Target, large ribosomal subunit protein uL23 from Polaromonas sp.: MSAVNSKTKFDEGRLMQVLVAPIVSEKATMIADKTNAVTFKVLQDATKFEIKAAVQLMFKVDVQSVAVLNIKGKTKRFGKSVGRRDNIRKAYVTLKPGQELNLGGESA

Starting nanobody, numbered sequentially along the chain like the target: QVQLVETGGGSVQAGDSLTLSCAASERLSNLLVLGWYRQVPGKEREPVAALYIRVDKTNYADSVEGRFTISRDNAKNTMYLRMSSLKPEDTAVYYCAAVKLSSSGYLNLYWGQGTQVTVSS

Co-folded model of the target and the binder:
């Protein structure tokens, strides 16, 4: 049993920091096209539950699922060993269908 | 379907300030994220600043924090990037970007055409 699953409330200050930036690389775009998922760079220690809560908080949408992936960083242009963690944690977020009613979005 | 047009790029001296503008074809409140990215030839396009509209939260890359400020004018459907204390390493093509939730529930990413910023030492 996991204590993480028993916590449904998160510190909003923490949640607002979890989504570092949308991922816009060519590789991330291919993955998003397959699953209707948004890809984000997230904090290295962010859990799936924190990411779900952050997206729901920051976008005011309902999230269907979150998948995470840790990728070894590509920052070693001339340094191979660093004390800082250069890994990239990506989150693939799939939204529930029918979000348009909650957001009032316009496509035109 | 969201059109984004950057303006304000140009050549400046190190230490100068420059403000980029990004005009959107629709209300900014209809968007989820507004962002500035930059690209140096031979490198990947990298995030510079992001504004999460619904919660009015900004994030900056470490290399620009304290020097760049993202802002918006909702009445003009325009986002800005105020760049101060510019350095030669800030030289790049700057792109604005927007994330919008489609009526079908997909997140769509839209890009501007890019504007060159050149900082001479």
């Amino acid at each position: 049993m996991s204590a993480v699953n028993s916590k449904t409330k998160f510190d909003e200050g923490r949640l607002m920091q979890v989504l570092v930036a949308p991922i816009v690389s060519e590789k991330a775009t291919m993955i998003a096209d397959k699953t209707n998922a948004v890809t984000f760079k997230v904090l290295q220690d962010a859990t799936k539950f924190e990411i779900k809560a952050a997206v729901q908080l920051m976008f005011k949408v309902d999230v269907q699922s979150v998948a995470v992936l840790n990728i070894k960083g590509k920052t070693k242009r001339f340094g191979k060993s660093v004390g800082r963690r250069d890994n990239i944690r990506k989150a693939y977020v799939t939204l529930k269908p029918g979000q348009e009613l909650n957001l009032g979005g316009e496509s035109a | 379907q969201v059109q984004l047009v950057e303006t304000g790029g140009g050549s400046v001296q190190a230490g100068d300030s420059l403000t980029l503008s990004c005009a959107a074809s629709e209300r900014l409140s209809n968007l989820l994220v507004l962002g500035w990215y930059r690209q140096v030839p031979g490198k990947e396009r990298e995030p510079v600043a992001a504004l999460y509209i619904r919660v009015d939260k900004t994030n900056y890359a470490d290399s620009v924090e304290g020097r760049f400020t993202i802002s918006r004018d909702n009445a003009k459907n325009t986002m800005y990037l105020r760049m101060s204390s510019l350095k030669p390493e800030d030289t790049a093509v700057y792109y604005c970007a927007a994330v919008k939730l489609s009526s079908s529930g997909y997140l769509n990413l839209y890009w501007g055409q890019g504007t060159q910023v050149t900082v001479s030492s």

All structures and binding effects here are computed, and only experiments could confirm them.

## Step 1: Position 32

True or false: Leu32Tyr, in the binder's CDR1 loop, changes binding very little?

Prediction: False; binding deteriorates. Leu32 rests against target Phe59, whereas the tyrosine variant has no reliably modelled binding position. The larger ring may be hard to accommodate in this background, but there are no dependable contacts to confirm that. The starting design remains the parent, the best design so far.

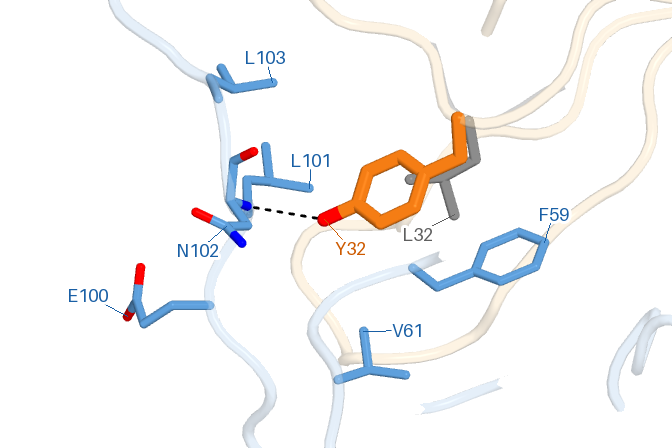
Leu32Tyr near target Phe59 and Val61, with the old side chain gray, the new one orange and target residues blue. Dashes in these pictures mark polar contacts in a single prediction; a bond that most other predictions lack is treated as absent in the text.

## Step 2: Position 50

What is the verdict on Ala50Pro in CDR2: tighter, looser or the same?

Prediction: Much tighter. Ala50 makes no lasting contact, while proline packs against Ala21 in a target strand. Its compact ring probably fills space beside that small side chain, and may also stiffen the binder's backbone. Pro50 is carried forward.

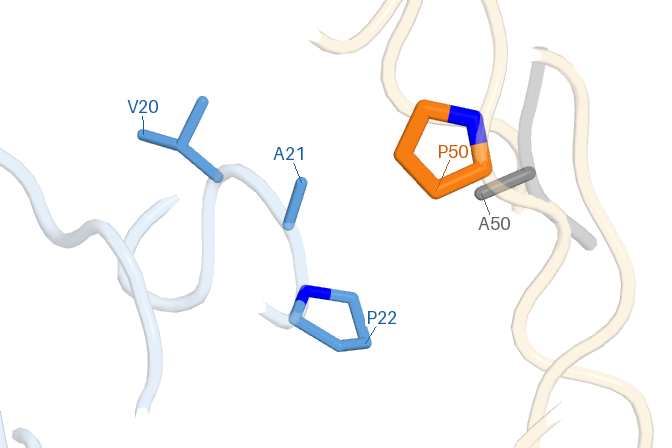
Ala50Pro beside target Val20, Ala21 and Pro22.

## Step 3: Position 29

Does Ser29Phe in CDR1 help the binder stick to the target?

Prediction: No, binding stays roughly where it was. Ser29 has no steady partner, and phenylalanine only grazes target Leu103, apparently burying too little surface to matter. The parent is unchanged.

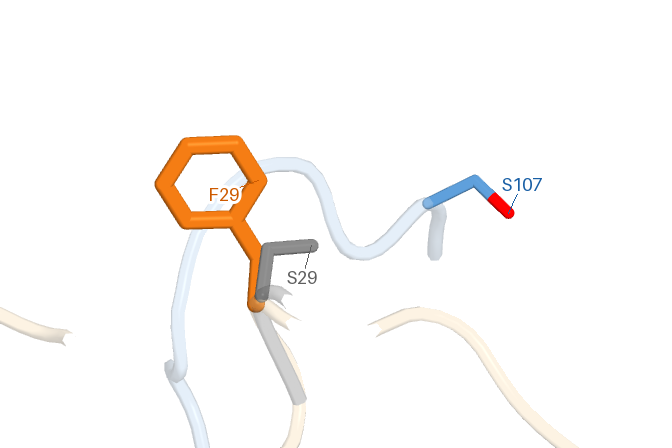
Ser29Phe with target Ser107.

## Step 4: Positions 32, 52, 103 and 106

Is the variant with Leu32Val, Tyr52Phe, Ser103Tyr and Tyr106Met an upgrade or a downgrade?

Prediction: A large downgrade in binding. In CDR2, Phe52 keeps the packing on target Leu19, Met58 and Phe59 and adds Val20 and Pro22, but loses tyrosine's hydrogen bond to the Leu19 backbone. Val32 still meets target Phe59. In CDR3, Met106 still meets target Asn36, and Tyr103 brushes target Gln99 and Leu101.

Elsewhere, binder Asn59 gains a hydrogen bond to the target's Val20 backbone, and binder Leu101 reaches target Val61. Extra contacts evidently do not ensure a better design. The missing hydroxyl is a plausible cost, though it is not tested alone. The parent stays.

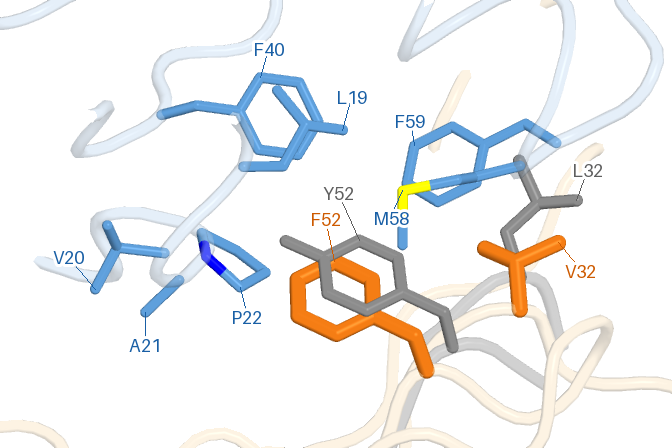
Tyr52Phe and Leu32Val with target Leu19, Pro22, Met58 and Phe59.

## Step 5: Positions 29, 32, 100 and 103

Is there any binding benefit from combining Ser29Phe, Leu32Tyr, Lys100Ala and Ser103Ala?

Prediction: Yes, a benefit. Phe29 now lies against Glu106 and Ser107 in the target's C-terminal tail, and Tyr32 extends the Phe59 contact to target Val61. CDR3 positions 100 and 103 have no steady contact before or after. Binder Arg45 picks up target Val24, while binder Tyr52 and Lys57 gain hydrogen bonds to the backbones of target Ala21 and Met16, respectively.

Neither aromatic substitution helps alone, so their value seems to depend on each other or on the alanines. All four substitutions enter the new parent.

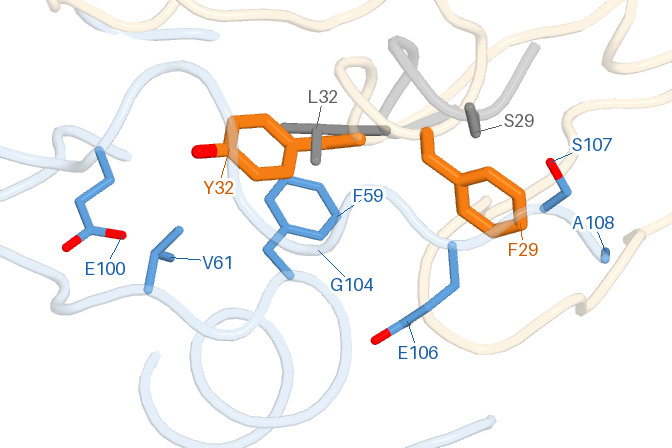
Leu32Tyr and Ser29Phe with target Phe59, Val61, Glu106 and Ser107.

## Step 6: Position 29

True or false: compared with the parent, Phe29Leu makes little difference to binding?

Prediction: False; binding deteriorates sharply. Leucine does not hold the contact with target Glu106 and Ser107. Binder Tyr52 also loses its bond to the target's Ala21 backbone, although binder Leu107 gains a contact with target Phe59. In this parent, hydrophobicity alone seems insufficient, and the tail may need a broad, flat ring to lie against. Phe29 stays.

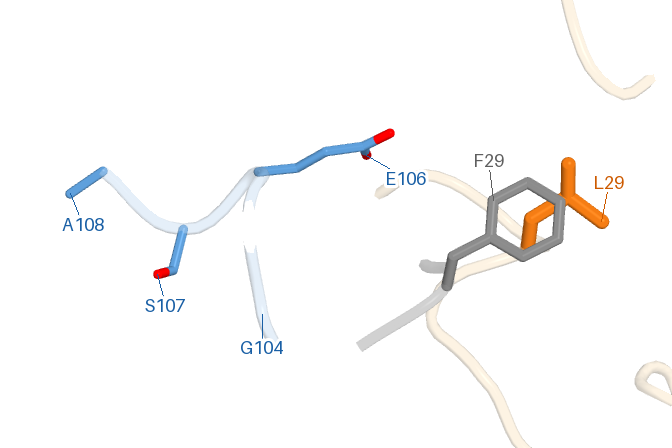
Phe29Leu near target Gly104, Glu106 and Ser107.

## Step 7: Positions 27, 97, 101 and 106

Tighter, looser or the same with Arg27Met, Ala97Gly, Leu101Glu and Tyr106Met?

Prediction: Much looser, and the complex cannot be modelled with confidence. In the parent, CDR1's Arg27 skims target Gly105. In CDR3, Ala97 packs on target Val24, Leu101 on target Gln99 and Leu101, and Tyr106 on target Asn36. Glycine removes a packing methyl group and glutamate brings charge to a partly hydrophobic contact; either could hurt. The set is dropped.

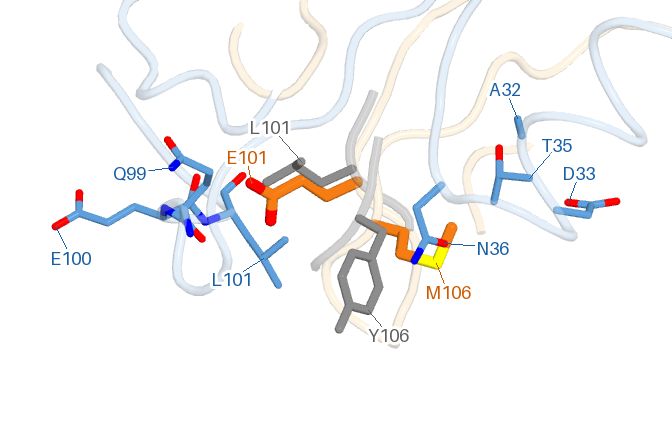
Leu101Glu and Tyr106Met, laid onto the parent's pose, near target Asn36, Gln99 and Leu101.

## Step 8: Position 29

Would Phe29Ser, restoring the original residue, improve the binder's grip?

Prediction: No, it makes binding far worse. The contact with target Glu106 and Ser107 disappears. Further away, binder Arg45 leaves target Val24, and binder Arg54 and Lys57 lose their hydrogen bonds to the backbones of target Phe59 and Met16. The ring that makes little difference in step 3 now appears to help seat the whole binder, and it is retained.

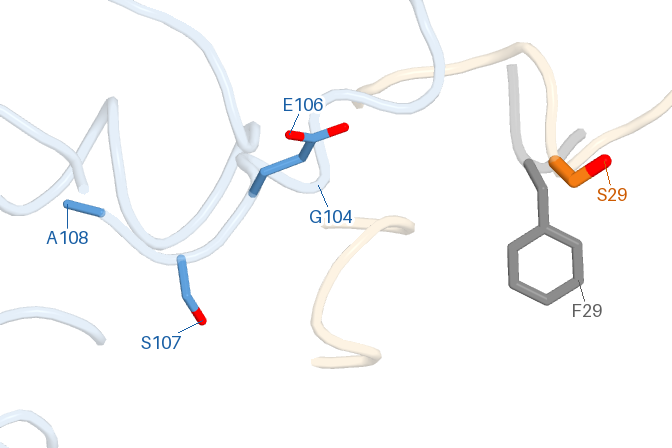
Phe29Ser near target Glu106, Ser107 and Ala108.

## Step 9: Positions 30, 52, 105 and 108

Do Asn30Ile, Tyr52Trp, Gly105Asp and Asn108Gln amount to an upgrade or a downgrade?

Prediction: A major downgrade, with no trustworthy model of the bound state. The parent's Tyr52 bonds to the backbones of target Leu19 and Ala21 while packing on Leu19, Met58 and Phe59. Tryptophan is bulkier and lacks the hydroxyl. Lengthening CDR3's Asn108 could also upset its hydrogen bond to target Asp33. Binder Asn30 and Gly105 only brush the target around Leu101. No single cause can be picked out, and the parent stands.

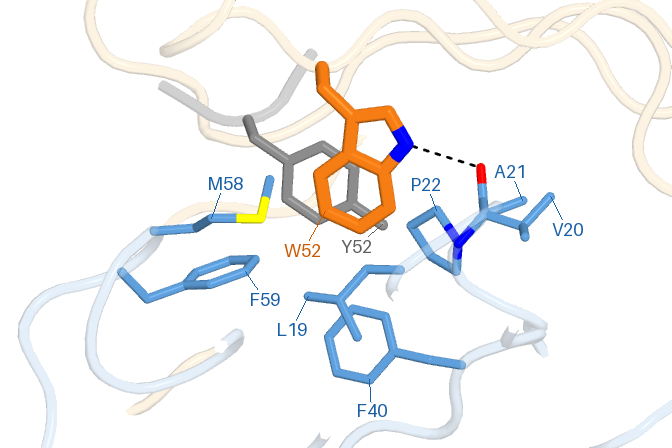
Tyr52Trp among target Leu19, Ala21, Met58 and Phe59.

## Step 10: Positions 27, 30, 54 and 102

Does binding gain anything from Arg27Ser, Asn30Met, Arg54Thr and Ser102Met?

Prediction: Nothing; the set is a serious liability. CDR2's Arg54 bonds to the target's Phe59 backbone and packs on target Leu103, whereas the shorter threonine bonds to the Met58 backbone instead. Binder positions 27 and 102 lose their light contacts.

Met30 reaches target Gly104 and Tyr32 reaches target Leu103, but the Tyr52 bond to target Ala21, the Lys57 bond to target Met16 and Val99's packing on target Val38 all go. Peripheral gains seem a poor trade for those anchors. Nothing is carried forward.

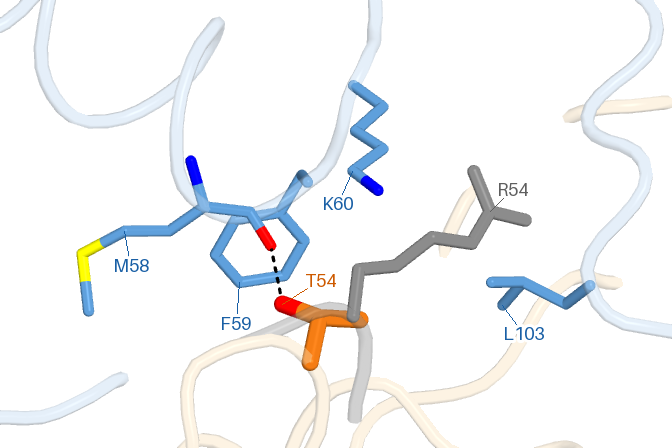
Arg54Thr with target Met58, Phe59, Lys60 and Leu103.

## Step 11: Positions 32, 57, 101 and 109

True or false: Tyr32Phe, Lys57Ser, Leu101Ser and Leu109Phe together leave binding much as it is?

Prediction: False; binding deteriorates greatly, and the binder's placement becomes uncertain. Each replaced residue contacts the target in the parent: Tyr32 at Phe59 and Val61, Lys57 at Met16, Leu101 at Gln99 and Leu101, and CDR3's Leu109 at Ala28 and Val38. The serines probably give up reach and packing, while Phe109 may crowd its site. The parent is kept.

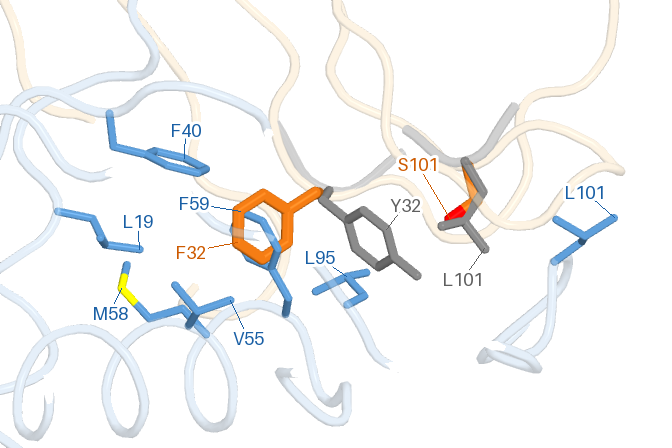
Tyr32Phe and Leu101Ser, laid onto the parent's pose, near target Phe59, Leu95 and Leu101.

## Step 12: Positions 29, 30, 33 and 105

How do Phe29Ser, Asn30Phe, Val33Leu and Gly105Phe leave binding: tighter, looser or the same?

Prediction: Far looser, with no dependable docking. Removing Phe29 from the target's tail is already costly alone, and new rings at the lightly contacting binder positions 30 and 105 do not compensate. CDR1's Val33 sits against target Pro22 and Phe59, where leucine might be too long. The variant is discarded.

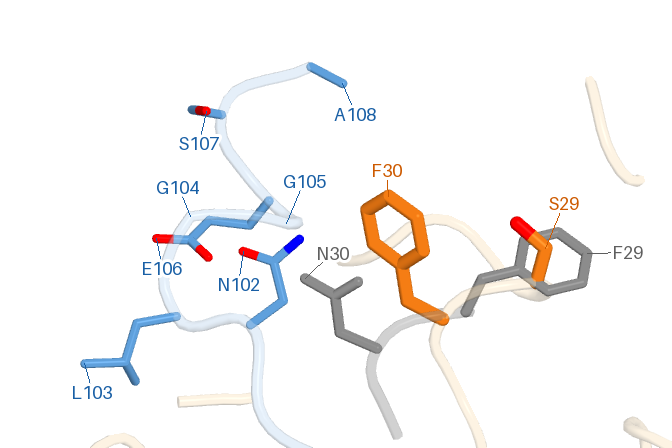
Asn30Phe and Phe29Ser along the target's tail from Asn102 to Ala108.

## Step 13: Position 107

Does the binder hold the target better with Leu107Lys in CDR3?

Prediction: No, binding becomes much worse, and no convincing complex emerges. Leu107 packs on target Val38 and Leu95, both hydrophobic strand residues. Lysine would bring a charge to this patch, and shielding a charge from water is costly. That likely explains the result of this lone substitution. Leu107 stays.

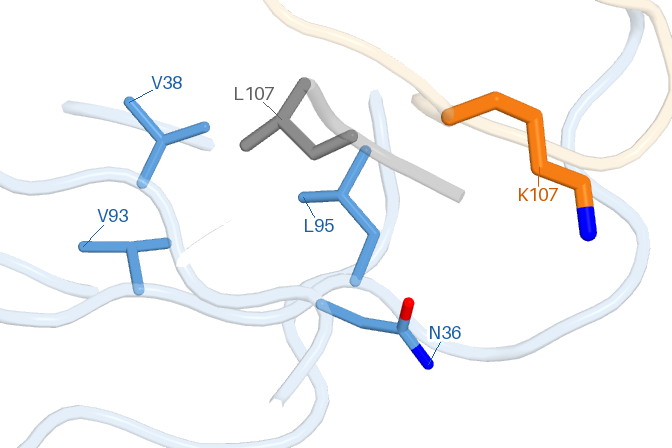
Leu107Lys, laid onto the parent's pose, beside target Val38, Val93 and Leu95.

## Step 14: Positions 32, 33, 52 and 106

Upgrade or downgrade: Tyr32Leu, Val33Pro, Tyr52His and Tyr106Arg?

Prediction: A steep downgrade in binding, without a reliable pose. The parent's Tyr32, Val33 and Tyr52 all press on target Phe59, so much of that cluster changes at once. Histidine may be too short to reproduce Tyr52's backbone bonds, proline could distort CDR1, and arginine replaces the ring resting on target Asn36. These effects cannot be separated, and the parent remains.

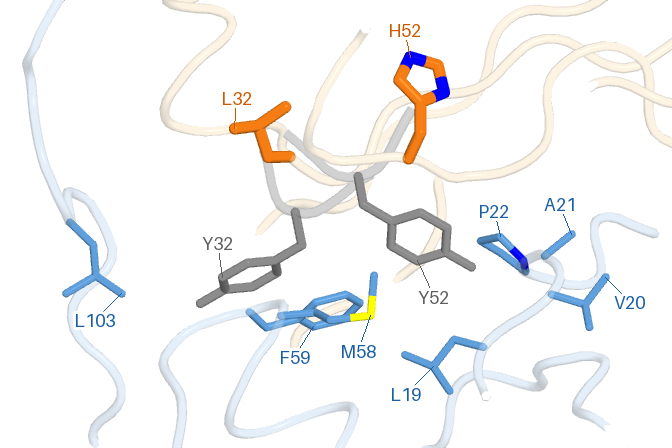
Tyr52His and Tyr32Leu, laid onto the parent's pose, near target Leu19, Ala21, Met58 and Phe59.

## Step 15: Position 30

Any binding benefit from Asn30Met in CDR1?

Prediction: None; it does considerable harm. Asn30 only skims target Leu101 and Asn102, and methionine finds no steady partner. The binder shifts, losing Arg45's packing on target Val24 and the bonds from Tyr52 and Arg54 to the backbones of target Ala21 and Phe59. Such light local contacts do not explain the damage; asparagine may help shape the loop. It is retained.

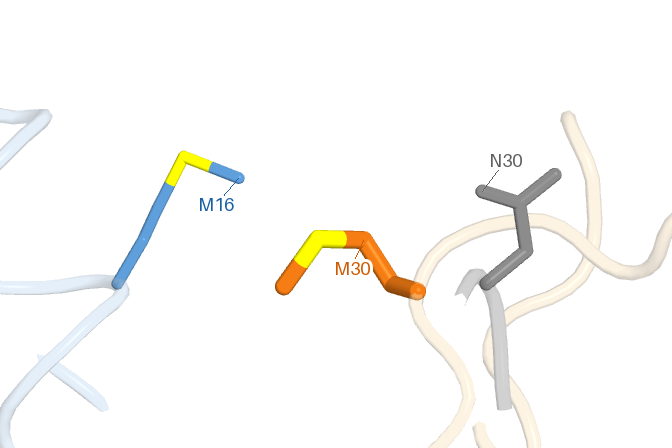
Asn30Met, with the parent laid onto the variant's pose and target Met16 drawn.

## Step 16: Positions 27, 29, 54 and 97

True or false: Arg27Lys, Phe29Ile, Arg54Tyr and Ala97Asn have little combined effect on binding?

Prediction: False; binding deteriorates markedly. Ile29 fails to hold the target's tail, like leucine and serine before it, and Lys27 has no steady contact. Tyr54 packs on target Met58 and Lys60 but lacks arginine's bond to the Phe59 backbone. Asn97 gives up target Val24 and merely grazes Pro22. Binder Arg45 also leaves Val24, and the Tyr52 and Lys57 bonds to target Ala21 and Met16 are lost. The blame may be shared, and the parent is unchanged.

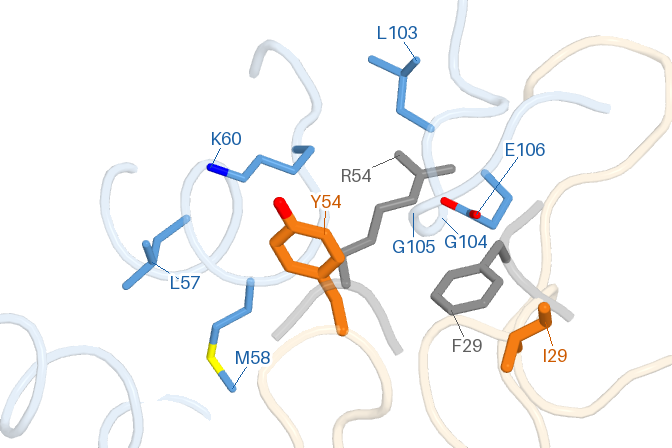
Arg54Tyr and Phe29Ile with target Met58, Lys60, Leu103 and Glu106.

## What the predictions favor

The best design comes from step 5 and carries Ser29Phe, Leu32Tyr, Ala50Pro, Lys100Ala and Ser103Ala. Its interface is confidently modelled, and its predicted binding is far better than the starting design's.

Final sequence: QVQLVETGGGSVQAGDSLTLSCAASERLFNLYVLGWYRQVPGKEREPVAPLYIRVDKTNYADSVEGRFTISRDNAKNTMYLRMSSLKPEDTAVYYCAAVALSASGYLNLYWGQGTQVTVSS

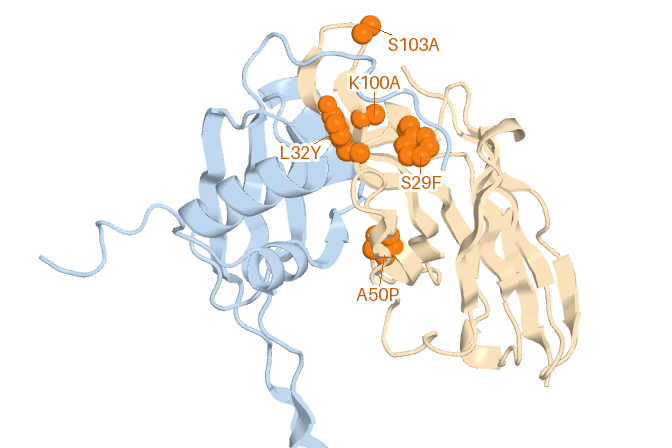
The final complex, with the target pale blue, the binder pale orange and side chains that differ from the start as orange spheres.

The predictions favor a binder that covers the target's Leu19 to Val24 stretch with close packing and backbone hydrogen bonds. Binder Pro50 supplies a compact ring against target Ala21, the only substitution here that helps alone. Binder Tyr37, Tyr52 and Asn59 offer polar groups to the exposed backbone, while Lys57 and Arg54 reach the backbones of target Met16 and Phe59.

Hydrophobic side chains suit the neighboring surfaces: binder Tyr32, Val33 and Tyr52 around target Phe59, and binder Val99, Leu107 and Leu109 around target Val38. In this background, the target's tail favors an aromatic ring at binder position 29, with asparagine kept at 30.

The clearest things to avoid are a positive charge at binder position 107, a small or aliphatic residue at 29, and methionine at 30. Replacing Tyr52 or Arg54 also looks risky, although that evidence comes only from combined substitutions.